# Fitting a minibinder to cyclic pyranopterin monophosphate synthase

The surface this binder covers, on cyclic pyranopterin monophosphate synthase from Chloroflexus aurantiacus, centres on a helix whose nonpolar side chains lie between positively charged ones. A neighbouring strand and several loops complete the site.

Target sequence: MSEAHNELTHLDAAGHARMVDVGDKAVTAREAVARGRVVMQPETLALIMDGKLPKGDVLAVARVAGIMAAKRTAELIPLCHLLNLSHASVQFTPDPASNALEIEATVRCQGQTGVEMEALTAVSIAALTIYDMCKAVDKTMQIDQIRLIAKRGGRSGDWQRPR

Starting design, an 88-residue minibinder: QEEYKEEISKLFDRLEEAQKNPENSEEYKEALKKLQNYLSKLAKKFSKEERKELLELIADLFEENPIELDEEFMESFKKFIKSFFYER

Here is the predicted structure of the unmutated complex.
């Protein structure tokens, strides 16, 4: 209630509106973790993990693709600001029980906005790269469960996805 | 051999340093061309396992480097990645 009152008192002596210096958001350490999943036939998962696909090592290419996508998120998502990332990583974990490959991206920066979209974009493009490289072997692959896992920093505080 | 890892790391450092100052566009282009040529040379000579190691090194360098991926970099890098895959 008292903060709305302050906005009405920011006129100069001539009655012109004067910008209240509410400042830009502080530059702070920001981190986000995102995950996604690629569901596939068990034979396809085995081929990926053994590095035996004709197009080469799928996971090495997908890792690079995801990291690059995190850095280019502002080009893809129109309302995202360009951020200078201090860290961007992508990891893969097989889940044979679900016939799936789990993808996890971690992104960090020093900035005025969070890096949730960068992490989500990294996961998304890594998943699409896996699909593209494996589609000749398995067109049934399905990308799902793209989700934020955790974020740290910013005025809204830390958040972690419930189990 | 480990010498290629040091050379690539040095080239990434040169790219990062050149990007800090827009006046250094010629230095950036030179370093990028050297990186492209070096990566292409290595890819032609490397075994499948060595190519995987090279990709992992590049990913490791991207993880911690604040290099911006402009259009020129992306064009060069796509050509390099395609050199790993043989079209039949």
């Amino acid at each position: 209630m008292s903060e709305a009152h302050n906005e009405l008192t920011h006129l100069d002596a001539a009655g012109h509106a004067r910008m209240v210096d509410v400042g830009d958001k502080a530059v702070t350490a920001r981190e986000a973790v995102a995950r996604g999943r690629v569901v596939m036939q068990p034979e396809t998962l085995a081929l990926i993990m053994d590095g035996k696909l004709p197009k080469g090592d799928v996971l090495a290419v997908a890792r690079v693709a995801g990291i690059m996508a995190a850095k280019r998120t502002a080009e893809l998502i129109p309302l995202c600001h360009l951020l200078n990332l201090s860290h961007a990583s992508v990891q893969f974990t097989p889940d044979p029980a679900s016939n799936a490959l789990e993808i996890e991206a971690t992104v960090r920066c020093q900035g005025q906005t969070g890096v949730e979209m960068e992490a989500l974009t990294a996961v998304s493009i890594a998943a699409l790269t896996i699909y593209d490289m494996c589609k000749a072997v398995d067109k049934t692959m399905q990308i799902d469960q793209i989700r934020l896992i955790a974020k740290r920093g910013g005025r809204s505080g830390d958040w972690q996805r419930p189990r | 051999q480990e010498e290629y890892k040091e050379e690539i790391s040095k080239l990434f450092d040169r790219l990062e340093e050149a990007q800090k100052n827009p006046e250094n566009s010629e230095e950036y282009k030179e370093a990028l061309k050297k990186l492209q040529n070096y990566l292409s040379k290595l890819a032609k000579k490397f075994s499948k396992e060595e190519r995987k190691e090279l990709l992992e090194l590049i990913a490791d360098l991207f993880e911690e480097n604040p290099i911006e991926l402009d259009e020129e970099f992306m064009e060069s890098f796509k050509k390099f990645i395609k050199s790993f895959f043989y079209e039949r």

At the start, acidic side chains on binder helix 3 surround target R63. Binder F62, L69, M74 and F77 cover the patch formed by target V64, I67, M68, K71 and R72.

All structures and outcomes here are computed rather than measured, so the predicted effects on binding may not hold. Each trial edits the best design so far, called the reference, and is compared with it.

## The end of helix 3 and the adjoining loop

Problem: What does F62L, near the end of binder helix 3, do?

Solution: The modelled interaction gets stronger. Phenylalanine lies against target V64, I67, M68 and K71, while leucine keeps only M68 and K71, along with the backbone hydrogen bond to K71. Lost contacts do not explain a gain, though leucine may fit the space more comfortably. F62L enters the reference.

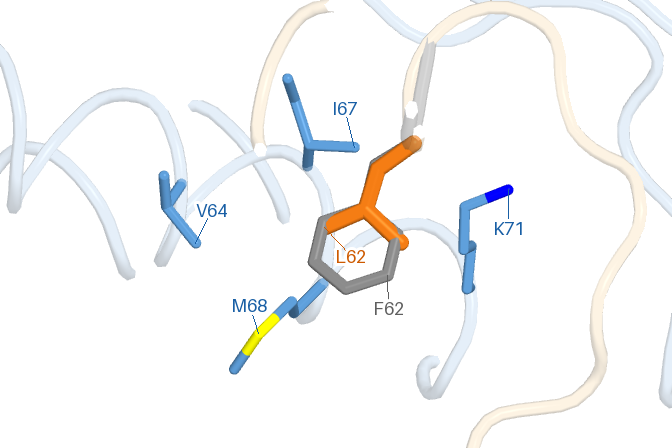
F62L, with the old side chain in gray, the new one in orange, and target V64, I67, M68 and K71 in blue. In every panel, a dashed line is a polar contact in that particular model; some don't hold up in repeat predictions, and the text doesn't count them.

Problem: How does L62A, a further cut in size, fare?

Solution: It makes the modelled interaction much weaker. Alanine preserves the backbone bond to target K71 but gives up the packing against M68 and K71, probably because a methyl group cannot reach far enough. Leucine stays.

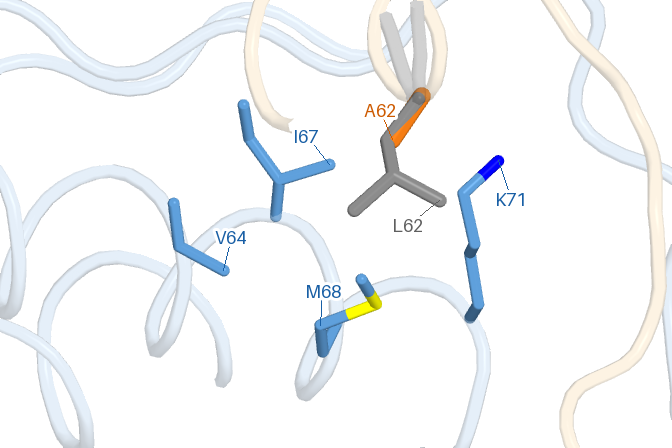
L62A beside target V64, I67, M68 and K71.

Problem: What follows from N65S, in the binder loop after helix 3?

Solution: A stronger modelled interaction results, and S65 is carried forward. Both residues hydrogen bond to target K71 through the backbone, so the contacts leave the gain unexplained. Serine may suit the loop's shape better.

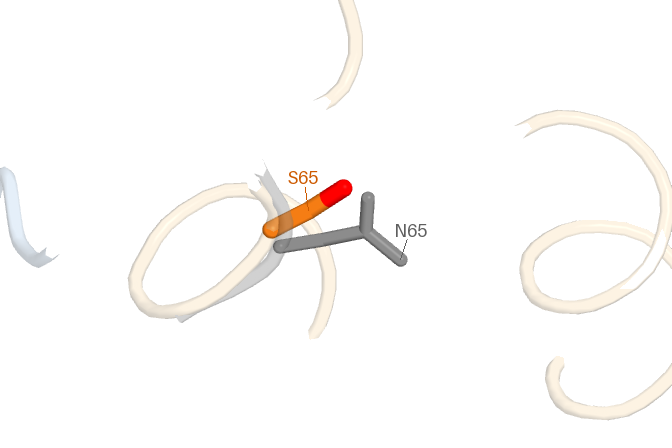
N65S in the binder, with no target residue close enough to be drawn.

Problem: What happens with L55V/L69S, in binder helix 3 and the loop?

Solution: The modelled interaction becomes far weaker, and both edits are dropped. V55 still meets target A60, and S69 still meets target M68, K71 and R72, adding a backbone bond to R72. Binder K48 loses its hydrogen bond to target G51. Small, polar serine may bury the methionine poorly, but either edit could be responsible.

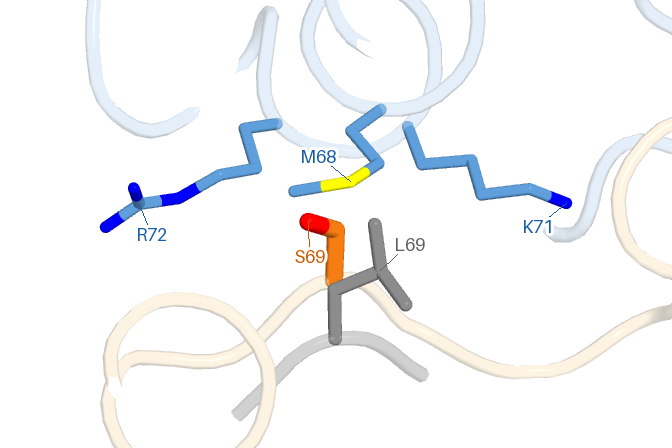
L69S beside target M68, K71 and R72.

Problem: How does a larger loop residue, L69W, compare with the reference?

Solution: The modelled interaction weakens sharply. Leucine touches target M68, K71 and R72, whereas tryptophan retains only M68, and binder F77 loses its own contact with that methionine. The broad ring seems too bulky to settle here, so L69 remains.

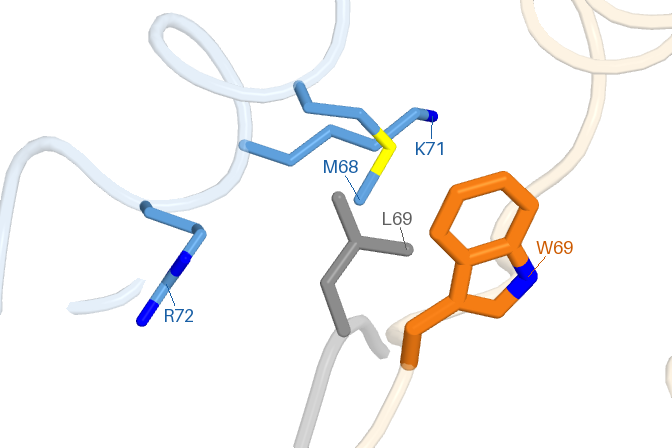
L69W beside target M68, K71 and R72.

## Along the binder's helices

Problem: What is the effect of E27L, in binder helix 2?

Solution: The modelled interaction is about the same. Neither residue makes a lasting contact with the target, which probably explains why removing the charge matters little. Binder E64 also loses its hydrogen bond to target H87 at no evident cost. The edit is not kept.

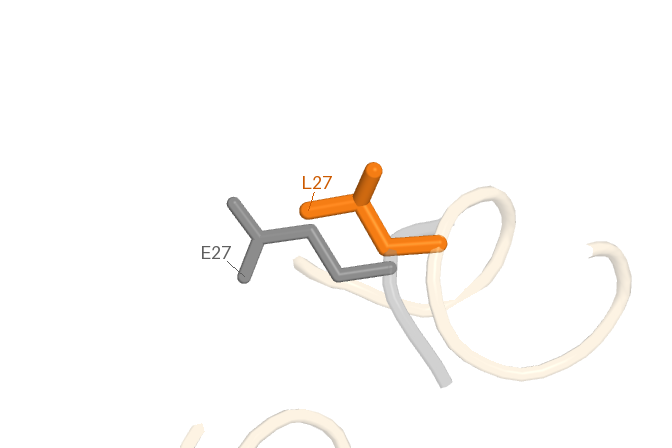
E27L in the binder, with no target residue near enough to be shown.

Problem: And K52N, in binder helix 3?

Solution: Modelled strength holds roughly steady. Lysine's salt bridge to target D57 becomes a hydrogen bond from asparagine, and the packing there persists. A neutral polar partner appears sufficient, though the reference keeps lysine.

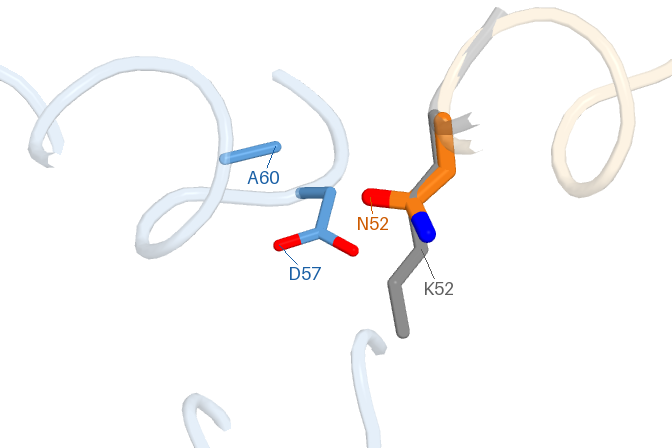
K52N beside target D57 and A60.

Problem: What comes of placing two tryptophans on binder helix 3 with D60W/L62W?

Solution: The pair greatly weakens the modelled interaction and is discarded. W60 gives up aspartate's salt bridge to target R63 and finds no stable partner, while binder E56 loses its bridge to R63 too. W62 rests against target I67, M68 and K71 but lacks the backbone bond to K71. Lost charge pairing and crowding are both plausible causes.

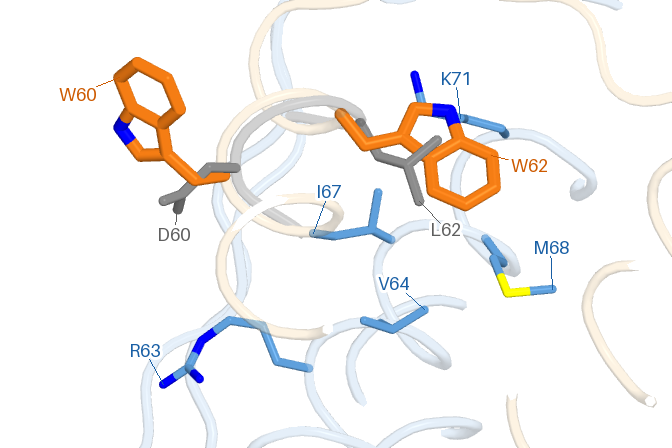
D60W/L62W beside target R63, V64, I67, M68 and K71.

Problem: How does L62D/E64N, which moves a negative charge along binder helix 3, turn out?

Solution: The modelled interaction is much weaker. D62 forms a salt bridge with target K71, but the backbone bonds from binder positions 62 and 65 to that lysine disappear, while one from binder I67 appears. N64 keeps a hydrogen bond to target H87. The new bridge may not repay the cost of stripping water from aspartate beside a nonpolar patch, although neither edit is isolated. The reference stands.

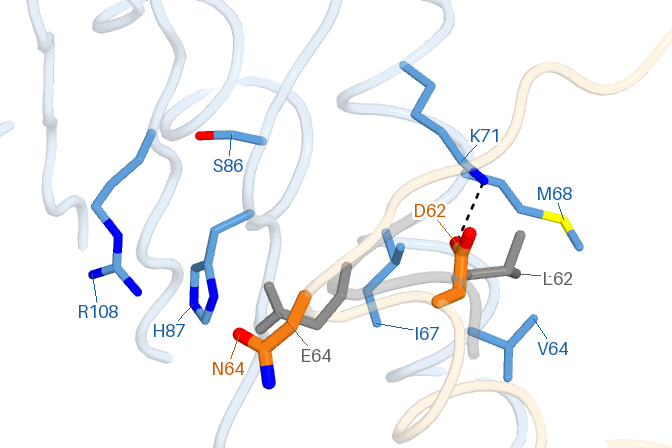
L62D/E64N with nearby target residues, including V64, I67, M68, K71 and H87.

Problem: What does E56D/L62F do, shortening one helix 3 side chain and restoring another's ring?

Solution: It weakens the modelled interaction, so neither edit is kept. D56 maintains the salt bridge to target R63, although binder K52 loses its bridge to target D57. F62 keeps the backbone bond and lies against target V64, M68 and K71. The result agrees with the earlier preference for leucine, but this pair alone cannot exclude a cost from E56D.

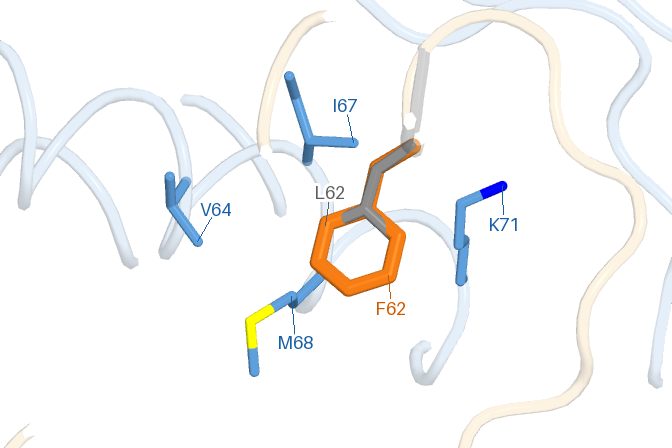
L62F beside target V64, I67, M68 and K71.

Problem: What about E56D/F85Q, spanning binder helices 3 and 4?

Solution: Little changes in the strength of the modelled interaction. D56 again pairs with target R63, and the bridge to target D57 is again lost. F85 sits against target K55 and M133, while glutamine only grazes K55, suggesting that this aromatic contact is dispensable. The reference is unchanged.

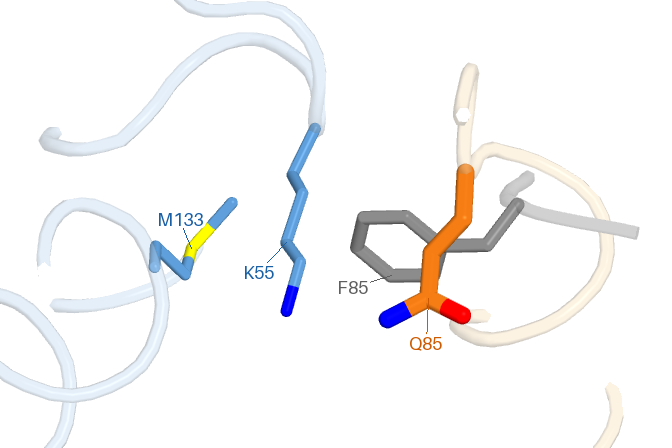
F85Q beside target K55 and M133.

## Around the target's central helix

Problem: How does L69V/F77Y, in the binder loop and helix 4, perform?

Solution: The modelled interaction strengthens, and both edits join the reference. V69 keeps leucine's contacts with target M68, K71 and R72 and adds a backbone bond to R72. Y77 covers target V64 and M68 as phenylalanine does. Binder I67 gains a backbone bond to target K71, and binder E63 now touches target H87. A compact nonpolar residue may let the loop sit closer, but the credit belongs to the pair.

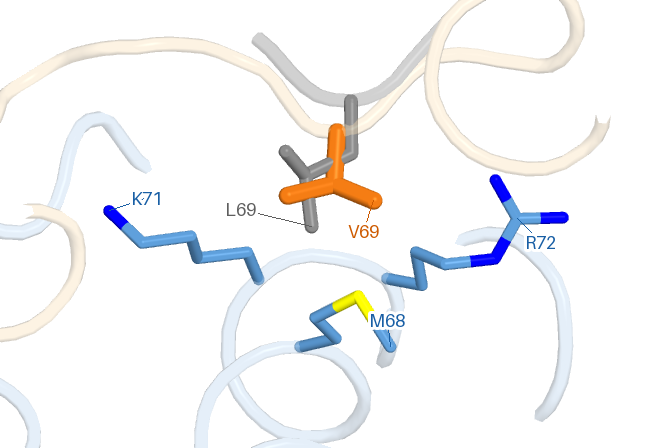
L69V beside target M68, K71 and R72.

Problem: What happens when L62H puts a polar ring on binder helix 3?

Solution: The modelled interaction gets far weaker. Histidine keeps the backbone bond to target K71, adds another hydrogen bond to it, and packs against M68 instead of K71. Meanwhile, binder I67 loses its bond to K71, and contacts with target H87 and M133 slip. The ring may disturb the surrounding fit, and leucine is retained.

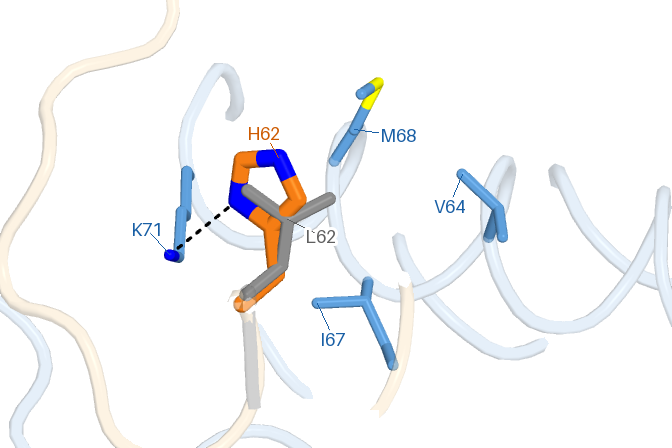
L62H beside target V64, I67, M68 and K71.

Problem: What does removing a charge from the binder loop with E68Q do?

Solution: It leaves the modelled interaction about as strong as before. Glutamate only brushes target L82, whereas glutamine rests against it and hydrogen bonds to target N84. Losing the backbone bond from binder I67 to target K71 may offset those gains. E68 stays.

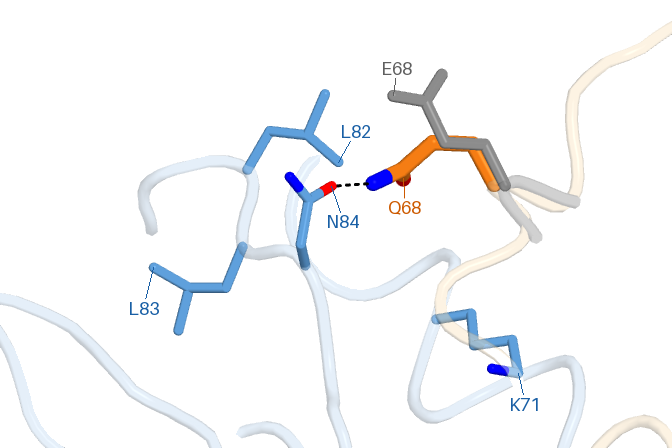
E68Q beside target K71, L82, L83 and N84.

Problem: How does E56D, in binder helix 3, fare alone?

Solution: The modelled interaction is essentially unchanged, and the edit is not adopted. Either acid reaches target R63, and losing the bridge from binder K52 to target D57 has no clear cost. This points to L62F as the likelier liability in E56D/L62F, though the reference differs between the trials.

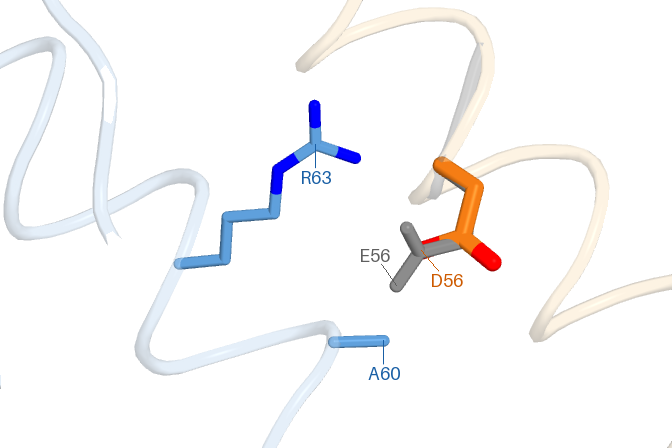
E56D beside target A60 and R63.

## The whole interface

The best design carries F62L/N65S/L69V/F77Y. Its modelled interaction is far stronger than the starting design's, and its interface is predicted with confidence.

Final sequence: QEEYKEEISKLFDRLEEAQKNPENSEEYKEALKKLQNYLSKLAKKFSKEERKELLELIADLLEESPIEVDEEFMESYKKFIKSFFYER

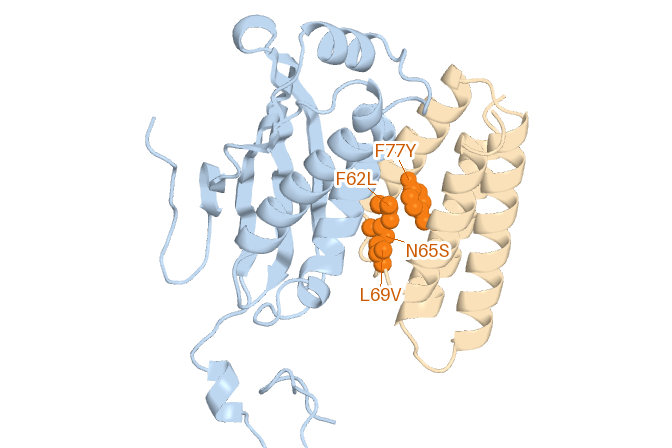
The final complex, with the target in pale blue, the binder in pale orange, and side chains that differ from the start as orange spheres.

The predictions favor a close nonpolar fit around target M68, K71 and R72, supported by binder backbone hydrogen bonds to K71 and R72. Leucine is the best residue tried at binder position 62, and serine is preferred to asparagine at 65. Valine at 69 and tyrosine at 77 are favored together. Acids at binder positions 56, 60 and 63 pair with target R63 in the best design, with either acid serving at 56. Binder positions 27, 52, 68 and 85 appear more tolerant.

The predictions argue against alanine or histidine at binder position 62, less strongly against phenylalanine there, and against tryptophan at 69. Tryptophan at 60 or 62, aspartate at 62 and serine at 69 also look risky, though each is tried only in a pair. Around this target helix, side chains of suitable size and polarity seem to matter more than added contacts.